# Fitting an antibody Fv to an McjB C-terminal domain protein

The target is a microcin J25-processing protein McjB C-terminal domain-containing protein from unclassified Bacteroidota.

Target sequence: MKYAIYKVFKVSPLERNFFFNAFFTSFFIRIKLIFVPFSKYSKKIGTLNVLPEKTIDFDEVLVANIKQAIRRSVKYSLWRNKCLEQSVTAKKMLQKRNVSSTIYFGVRKNDDKLEAHAWVKIGDTFVIGEKNHDAFTVVAFYT

Starting Fv: VH: QVQLQQSGPELVRPGVSVKISCKGSGYTFSYYFMHWVKQSHAESLEWIGVIYPGNGKTNYNQKFKDKATMTVDISSSTAYLELARLTSEDSAIYYCARSVSSNLPYEYWGQGTLVTVSS VL: DIVMTQTPKFLLVSAGDKVTITCKASQSIGILLTWYQQKPGQSPKLLIYYASNRYAGVPDRFTGSGYGTDFTFTISTVQAEDLAVYFCQQGFSGPQTFGGGTKVEIK

Predicted starting complex, target first:
């Protein structure tokens, strides 16, 4: 129960840096998604509808750290931080580190309601949003 | 190097079933969609359906629902197409093809498997 | 099912000619249209996806355009190696139907 405080002190400096990067990036992304038209913001996410390269060499430890940082940052977010925000956060964190990735935006119809989902891949590896992605129709992707 | 290697030609009699294989290599098999396409002649491509190996979910063209069965074996990175109760109209080249998502273009195609149903 | 009507069915052209192929969808598919090339004895090859995006390694002479129901594929200066059957395909809704194909021959 009280070990949560001790966990914070036992997290490595590297893990803390990833956490704060994810935390603040997701905050600023949420602000941008509210106040900036997506057509303008999407230009900073990547190149529209460019298929990713066949294989991409990447540091699996880096990807694991990004996944964990985003997961942890969601616990402390006071703002909306769902699949869209998490995926854009992951894309931005990977861009900052010069790792090529692709964010996918999908939709599906469920009982006459339109549902949306977003996910991120590096080559053939999922970073964020793998669950149920196969049920969605991709309407745009940015590499 | 992504490669889709299909099983060899089949010569069969009417009424028999045939099972075609498509082995994927050079990528994570469970993370990509596998499509099957029938080519009856040079100017006729028909979509049979798609399977997602990650969960085994399928979506069939209604025309082929009672003819074709798609399965996968993740441990061998192989997709299968089974064609039931063959007739001469089932004689064709059958392709497997891979896509990143069910509605994205097919970047990689198998070499095709010729199925010939003799009368 | 979305019907893809592809025209013309056959073209006999000279090297250097411009080739234009059209695909018409029976309902709007946005930009979710793909063009494939199938040379004799080969599997189809991806040329253009999402109506206008050239796949990596595809020469600049191949272009695509269109939105909604009307799509155009163009070879600006056809070469002998472009002898093939060309297919459009919609990716908007299952079944992912193909056009009837266009055979391009070079005289």
């Amino acid at each position: 129960m009280k070990y949560a405080i001790y966990k914070v002190f036992k997290v490595s400096p590297l893990e803390r840096n990833f956490f704060f990067n994810a935390f603040f990036t997701s905050f600023f992304i949420r602000i941008k998604l509210i106040f900036v038209p997506f057509s303008k913001y999407s230009k900073k996410i990547g190149t529209l509808n460019v298929l990713p390269e066949k294989t991409i060499d990447f540091d699996e430890v880096l990807v694991a750290n990004i996944k964990q940082a985003i997961r942890r940052s969601v616990k402390y977010s006071l703002w909306r931080n769902k699949c869209l925000e998490q995926s854009v956060t992951a894309k931005k964190m990977l861009q900052k580190r010069n790792v090529s990735s692709t964010i996918y935006f999908g939709v599906r119809k469920n009982d006459d309601k339109l549902e949306a989902h977003a996910w991120v891949k590096i080559g053939d590896t999922f970073v964020i949003g793998e669950k149920n992605h196969d049920a969605f129709t991709v309407v745009a992707f940015y590499t | 190097q992504v490669q889709l290697q299909q099983s060899g030609p089949e010569l069969v009699r009417p009424g028999v079933s045939v099972k075609i294989s498509c082995k994927g290599s050079g990528y994570t098999f469970s993370y990509y969609f596998m499509h099957w396409v029938k080519q009856s002649h040079a100017e006729s491509l028909e979509w049979i359906g798609v399977i997602y190996p990650g969960n085994g979910k399928t979506n069939y063209n209604q025309k082929f629902k009672d003819k074709a069965t798609m399965t996968v074996d993740i441990s061998s990175s192989t997709a299968y197409l089974e064609l039931a109760r063959l007739t001469s109209e089932d004689s064709a080249i059958y392709y497997c093809a891979r896509s990143v998502s069910s509605n994205l273009p097919y970047e990689y195609w198998g070499q095709g498997t010729l199925v010939t149903v003799s009368s | 099912d979305i019907v893809m009507t592809q025209t013309p069915k056959f073209l006999l052209v000279s090297a250097g000619d411009k080739v234009t192929i059209t695909c018409k969808a029976s309902q709007s598919i946005g930009i979710l249209l793909t063009w494939y090339q199938q040379k004799p004895g080969q599997s189809p090859k991806l040329l253009i996806y999402y109506a206008s995006n050239r796949y990596a390694g595809v020469p600049d002479r191949f272009t695509g355009s269109g939105y909604g129901t009307d799509f155009t594929f163009t070879i600006s200066t056809v070469q002998a190696e472009d002898l093939a059957v060309y297919f459009c395909q919609q990716g908007f809704s299952g079944p992912q139907t193909f056009g009837g194909g266009t055979k391009v021959e070079i005289k």

The site spans strand residues such as Y104, F126, V138 and F141, loop residues including N49, L51 and D124, and the helical H133 and D134. Antibody residues carry H: (heavy) or L: (light), and target residues have no prefix. Numbering is sequential along each chain. All structures and affinity changes here are computed, with no measurement behind them.

## 1. Heavy-chain loops H2 and H3

H:N55→H, H:K57→H, H:S101→A and H:N103→V together give a large predicted loss. In the starting design, H:N55 hydrogen-bonds to D134 and H:N103 to the V138 backbone, a bond that a valine side chain cannot make. The variant has no reliable pose, so the cause is uncertain.

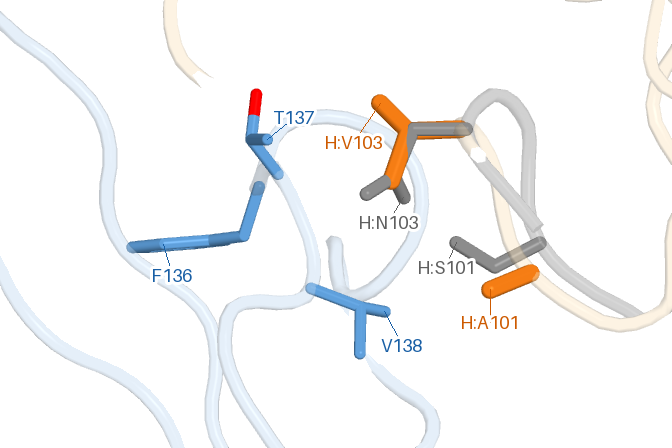
H:N103→V and H:S101→A near F136, T137 and V138, with old side chains gray, new ones orange and target residues blue. In every panel, a dashed line is a polar contact in that particular model; some don't hold up in repeat predictions, and the text doesn't count them.

## 2. Heavy position 100

H:V100→I is expected to enhance affinity. Valine in CDR-H3 rests against Y104. Isoleucine keeps that contact and also reaches P52, so its extra carbon probably fills nonpolar space between the rings. This variant becomes the current lead.

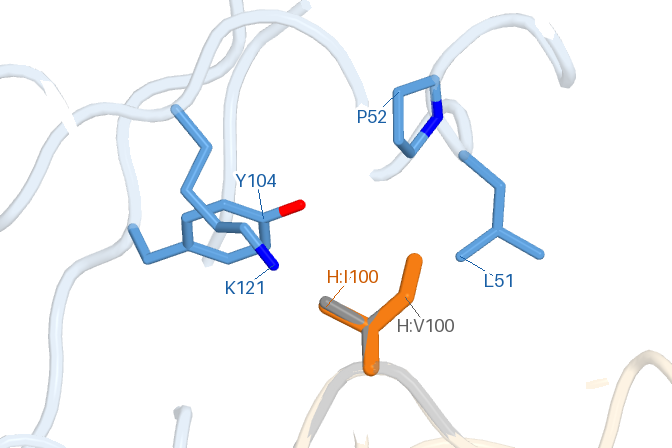
H:V100→I beside L51, P52, Y104 and K121.

## 3. All three heavy-chain loops

Combining H:Y31→I, H:N55→K and H:E107→Q brings a predicted gain. H:I31 still packs against D124 and F126, though contacts with K121 and T125 disappear. H:K55 forms a salt bridge with D134 and a hydrogen bond to N132, while nearby H:K57 also pairs with D134. H:Q107 stays against L51 and adds a bond to the P52 backbone.

Positive charge plausibly suits the acidic D134, but this variant cannot apportion credit. All three edits enter the current lead.

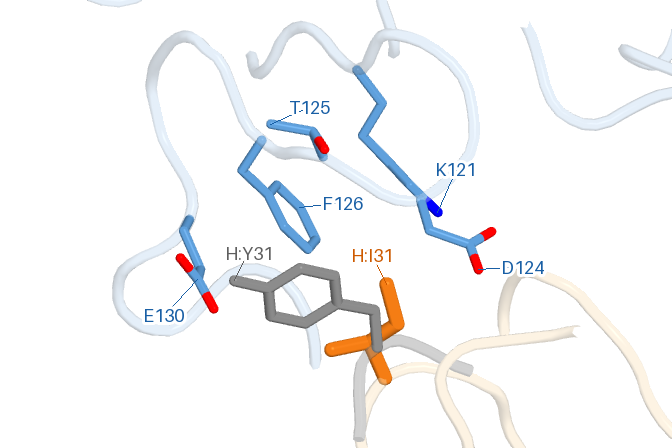
H:Y31→I among K121, D124, F126 and E130.

## 4. Light position 32

L:L32→F leaves predicted affinity essentially unchanged. Leucine in CDR-L1 has no lasting contact, whereas the larger ring reaches V139. An added contact need not improve a design, and the edit is set aside.

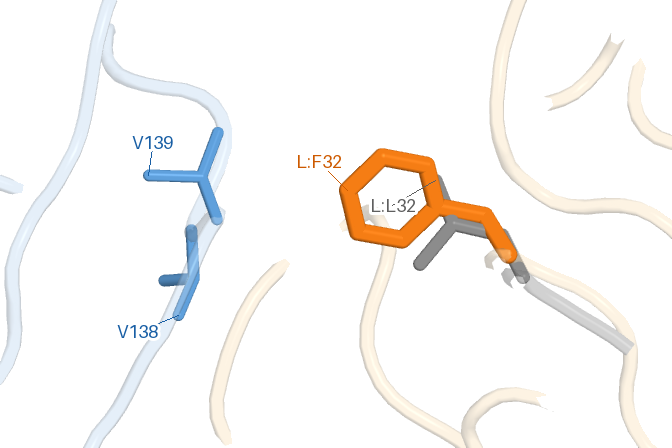
L:L32→F next to V138 and V139.

## 5. Edits in both chains

H:Y52→H, H:N103→S, L:I31→F and L:Y50→G are expected to reduce affinity sharply. In the current lead, H:Y52 lies against H133 and D134, while L:Y50 contacts N49 and F141 and bonds to the V138 backbone. Glycine removes that whole side chain, and serine shortens the reach of H:103. Either could matter, but no dependable pose emerges.

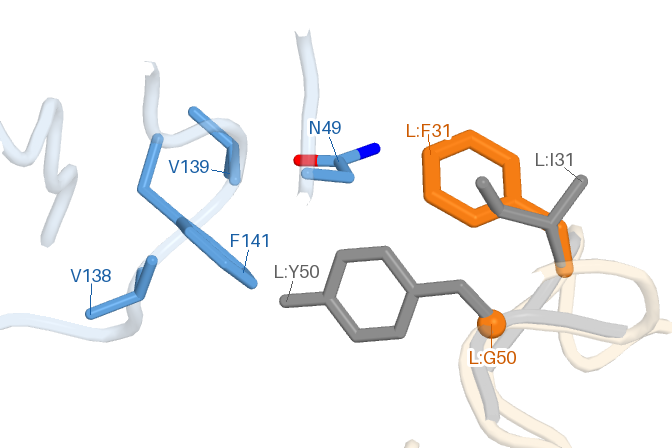
L:Y50→G and L:I31→F, overlaid on the earlier pose near N49, V138, V139 and F141.

## 6. Light position 31

With L:I31→Y, predicted affinity holds level. Isoleucine only grazes N49, while tyrosine hydrogen-bonds to the V139 backbone. Heavy-chain bonds to the P52 and E53 backbone vanish, perhaps offsetting this. The current lead stands.

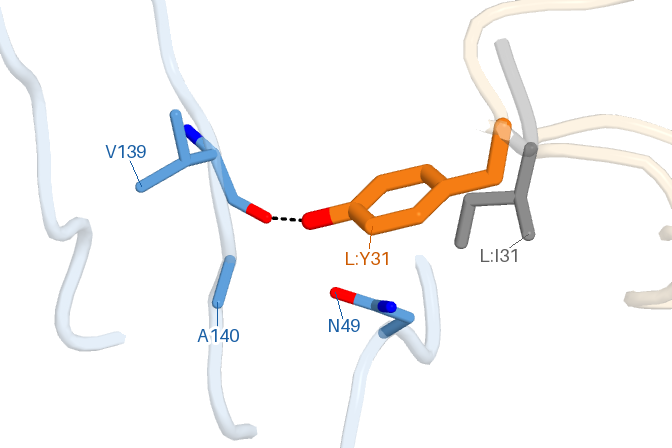
L:I31→Y near N49, V139 and A140.

## 7. Light position 49

L:Y49→F produces a predicted loss. This framework tyrosine packs against N49 and L51 and hydrogen-bonds to their backbone. Phenylalanine keeps the packing and adds F141, but lacks the hydroxyl. The exposed loop backbone evidently favors a polar partner, and tyrosine stays.

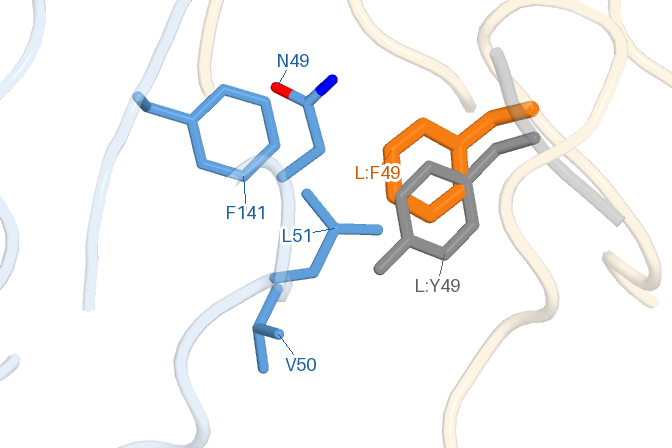
L:Y49→F beside N49, V50, L51 and F141.

## 8. Heavy position 101

H:S101→N makes no appreciable difference to predicted affinity. Serine skims F136 and V138, whereas asparagine packs against Y104 and V138. Neighboring H:S102 gains a bond to the F136 backbone, but H:L104 leaves F141 and other bonds lapse. The exchange seems even, and the edit is not kept.

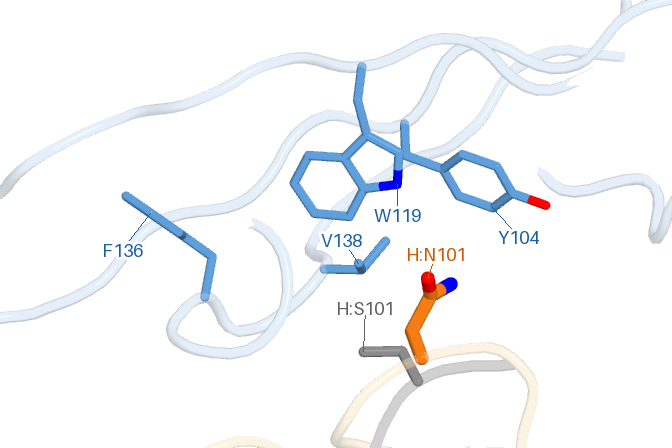
H:S101→N among Y104, W119, F136 and V138.

## 9. Loops H2, H3 and L2

A large predicted loss follows H:Y52→Q, H:N103→W, L:N53→E and L:Y55→F. Tryptophan may be too bulky where H:N103 meets T137 and the V138 backbone, and glutamine removes the ring lying against H133 and D134. With no credible pose, both explanations remain conjecture.

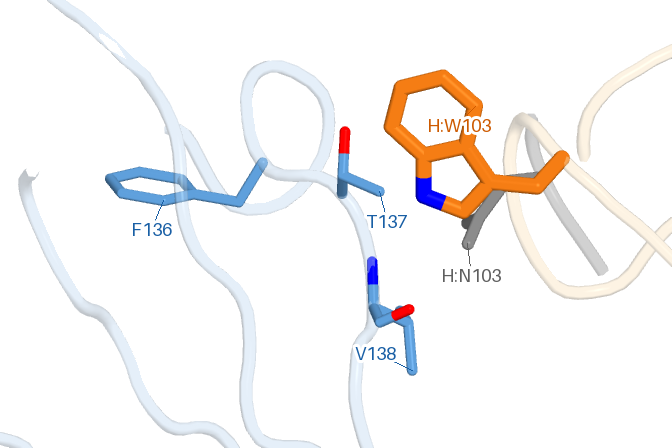
H:N103→W superimposed on the earlier pose beside F136, T137 and V138.

## 10. Heavy-chain loops and light framework

H:G26→E, H:Y52→D, H:Y108→L and L:Y49→K are expected to reduce affinity greatly. Aspartate would put negative charge near D134, leucine cannot reproduce the side-chain hydrogen bonding of tyrosine, and lysine removes the ring against N49 and L51. No trustworthy pose is available to test these inferences.

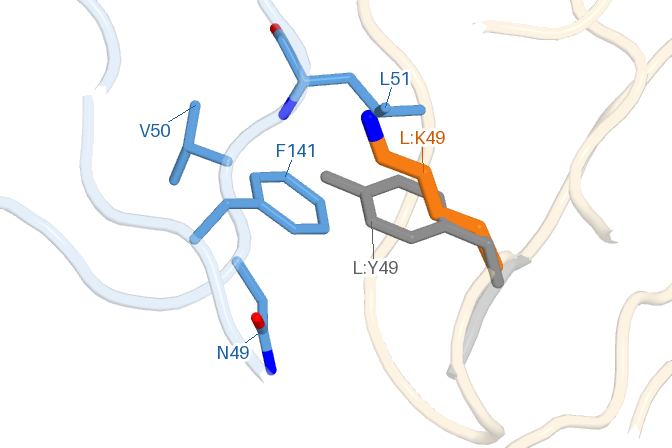
L:Y49→K placed on the earlier pose near N49, V50, L51 and F141.

## 11. Loops H1, H3 and L2

Together, H:Y27→K, H:N103→L, L:Y50→F and L:Y55→D give a steep predicted loss. The edits at H:103 and L:50 remove polar groups that face the V138 backbone, while aspartate replaces a ring against the nonpolar L51. These look like poor matches, although the pose is again unresolved.

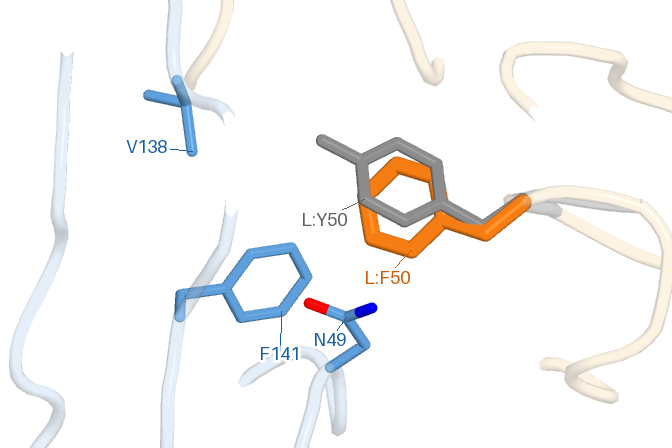
L:Y50→F laid onto the earlier pose beside N49, V138 and F141.

## 12. Heavy positions 26 and 52, light position 49

H:G26→S, H:Y52→A and L:Y49→F are expected to reduce affinity substantially. H:S26 stays peripheral, and L:F49 again forfeits the backbone bonds. H:A52 loses contact with H133 and D134, while the H:K57 salt bridge and the H:K55 bond to N132 disappear. Since L:Y49→F alone costs less, H:Y52 may help organize this patch.

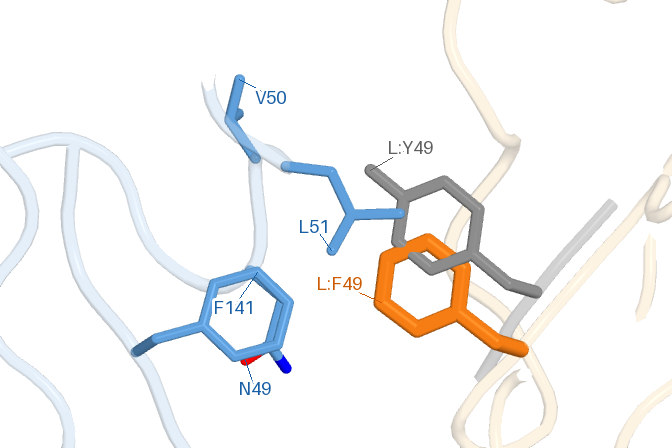
L:Y49→F with N49, V50, L51 and F141.

## 13. Heavy-chain loops and L1

H:I31→Y, H:G56→S, H:S101→H and L:L32→F leave predicted affinity about the same. H:H101 packs against W119, H133 and V138 and bonds to the backbone of H133 and F136. L:F32 reaches V139, H:Y31 keeps isoleucine's partners, and H:S56 makes no steady contact. Gains may be masking a cost. None of these edits is adopted.

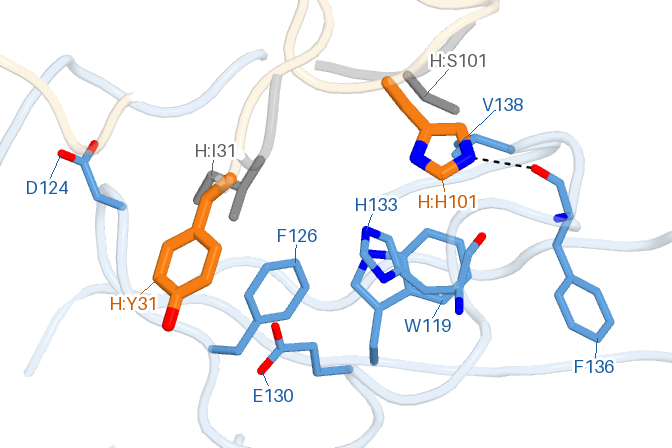
H:I31→Y and H:S101→H around W119, D124, F126, H133, F136 and V138.

## 14. Heavy position 31

Alone, H:I31→Y causes a large predicted loss. Both side chains pack against D124 and F126. The H:K55 bond to N132 goes, but it also goes in the neutral variants 8 and 13, so contacts do not explain the drop. Isoleucine stays, and the companion edits in variant 13 apparently compensate for its replacement.

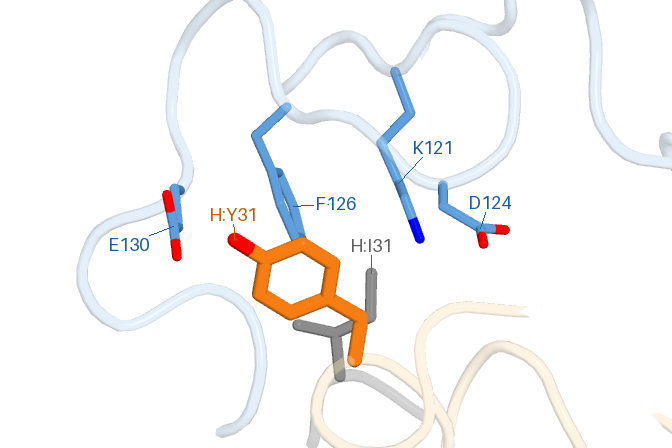
H:I31→Y near K121, D124, F126 and E130.

## 15. Loops H1, H3, L1 and L3

H:S30→R, H:S101→N, L:L32→F and L:G91→S yield a predicted gain. Where serine has no lasting partner, H:R30 forms a salt bridge with E130. H:N101 packs against V138, L:F32 meets V139, and L:S91 makes no steady contact. Bonds to the P52 and E53 backbone are lost.

Because H:S101→N and L:L32→F are each neutral alone, the salt bridge is an attractive explanation, though a combined effect is possible. All four edits join the current lead.

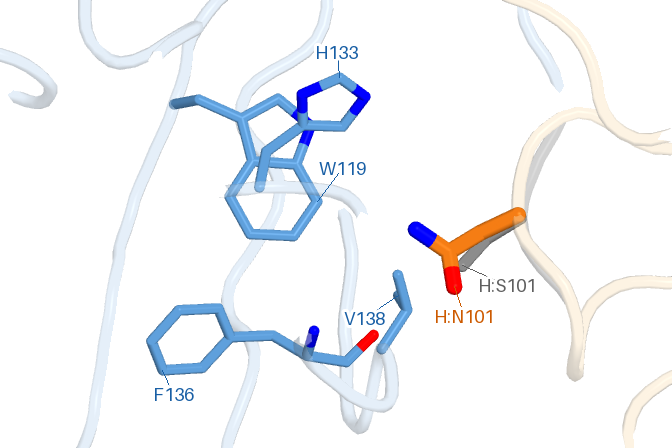
H:S101→N beside W119, H133, F136 and V138.

## 16. Loops H3, L2 and L3

H:I100→D, H:L104→I, L:Y55→A and L:S93→N are expected to reduce affinity severely. H:D100 hydrogen-bonds to Y104 but gives up the packing against it and P52, and L:A55 no longer reaches L51. H:I104 retains V138 and F141 and adds Y104, while L:N93 stays clear. Lost nonpolar packing and a charge in its place are the likely costs.

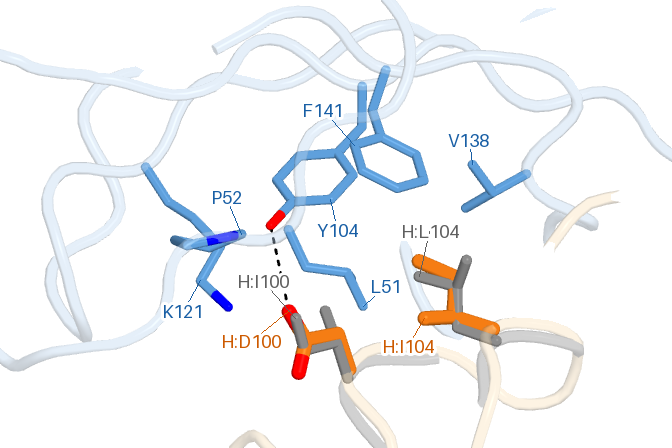
H:L104→I and H:I100→D among L51, P52, Y104, V138 and F141.

## 17. Light position 53

L:N53→R is neutral for predicted affinity. Asparagine brushes L48 and N49, while arginine bonds to the L48 backbone. That bond may only repay the cost of restraining a flexible side chain, and the edit is dropped.

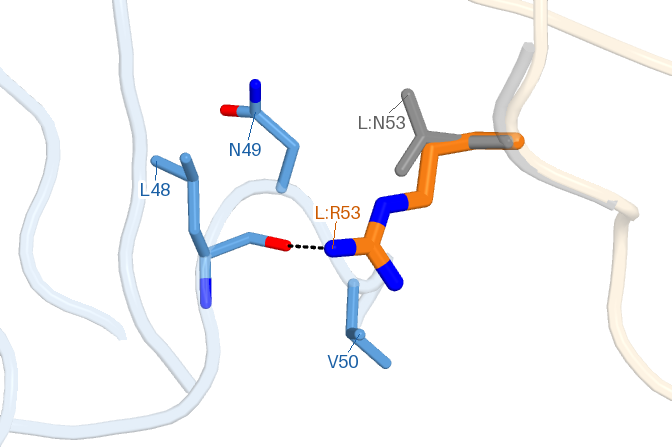
L:N53→R near L48, N49 and V50.

## What the predictions favor

The best design is variant 15, with a confidently modelled interface and a large predicted gain over the start. It carries H:S30→R, H:Y31→I, H:N55→K, H:V100→I, H:S101→N, H:E107→Q, L:L32→F and L:G91→S.

Final Fv: VH: QVQLQQSGPELVRPGVSVKISCKGSGYTFRIYFMHWVKQSHAESLEWIGVIYPGKGKTNYNQKFKDKATMTVDISSSTAYLELARLTSEDSAIYYCARSINSNLPYQYWGQGTLVTVSS VL: DIVMTQTPKFLLVSAGDKVTITCKASQSIGIFLTWYQQKPGQSPKLLIYYASNRYAGVPDRFTGSGYGTDFTFTISTVQAEDLAVYFCQQSFSGPQTFGGGTKVEIK

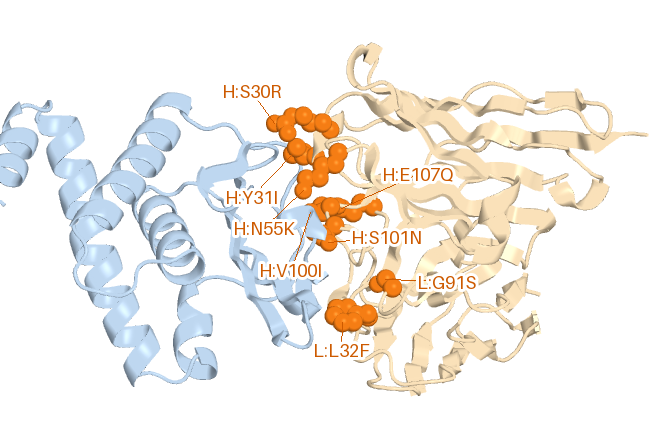
The final complex, with the target pale blue, the Fv pale orange and side chains that differ from the start as orange spheres.

Single edits give the clearest guidance. The predictions favor isoleucine at H:100 against P52 and Y104, isoleucine at H:31 against D124 and F126, and tyrosine at L:49, whose hydroxyl meets the N49 and L51 backbone.

Grouped edits suggest placing basic residues at H:30 and H:55, opposite E130 and D134. They also favor keeping H:Y52 against D134, L:Y55 against L51, and the hydrogen-bonding H:N103 and L:Y50 at V138. Every variant altering any of those last four shows a large predicted loss, though none is tested alone.

Avoid stripping polar groups that meet the target's backbone, shrinking the contacting tyrosines or putting charge into the nonpolar patch. Extra contacts from L:31, L:32, L:53 or H:101 are tolerated, but alone they bring no predicted gain.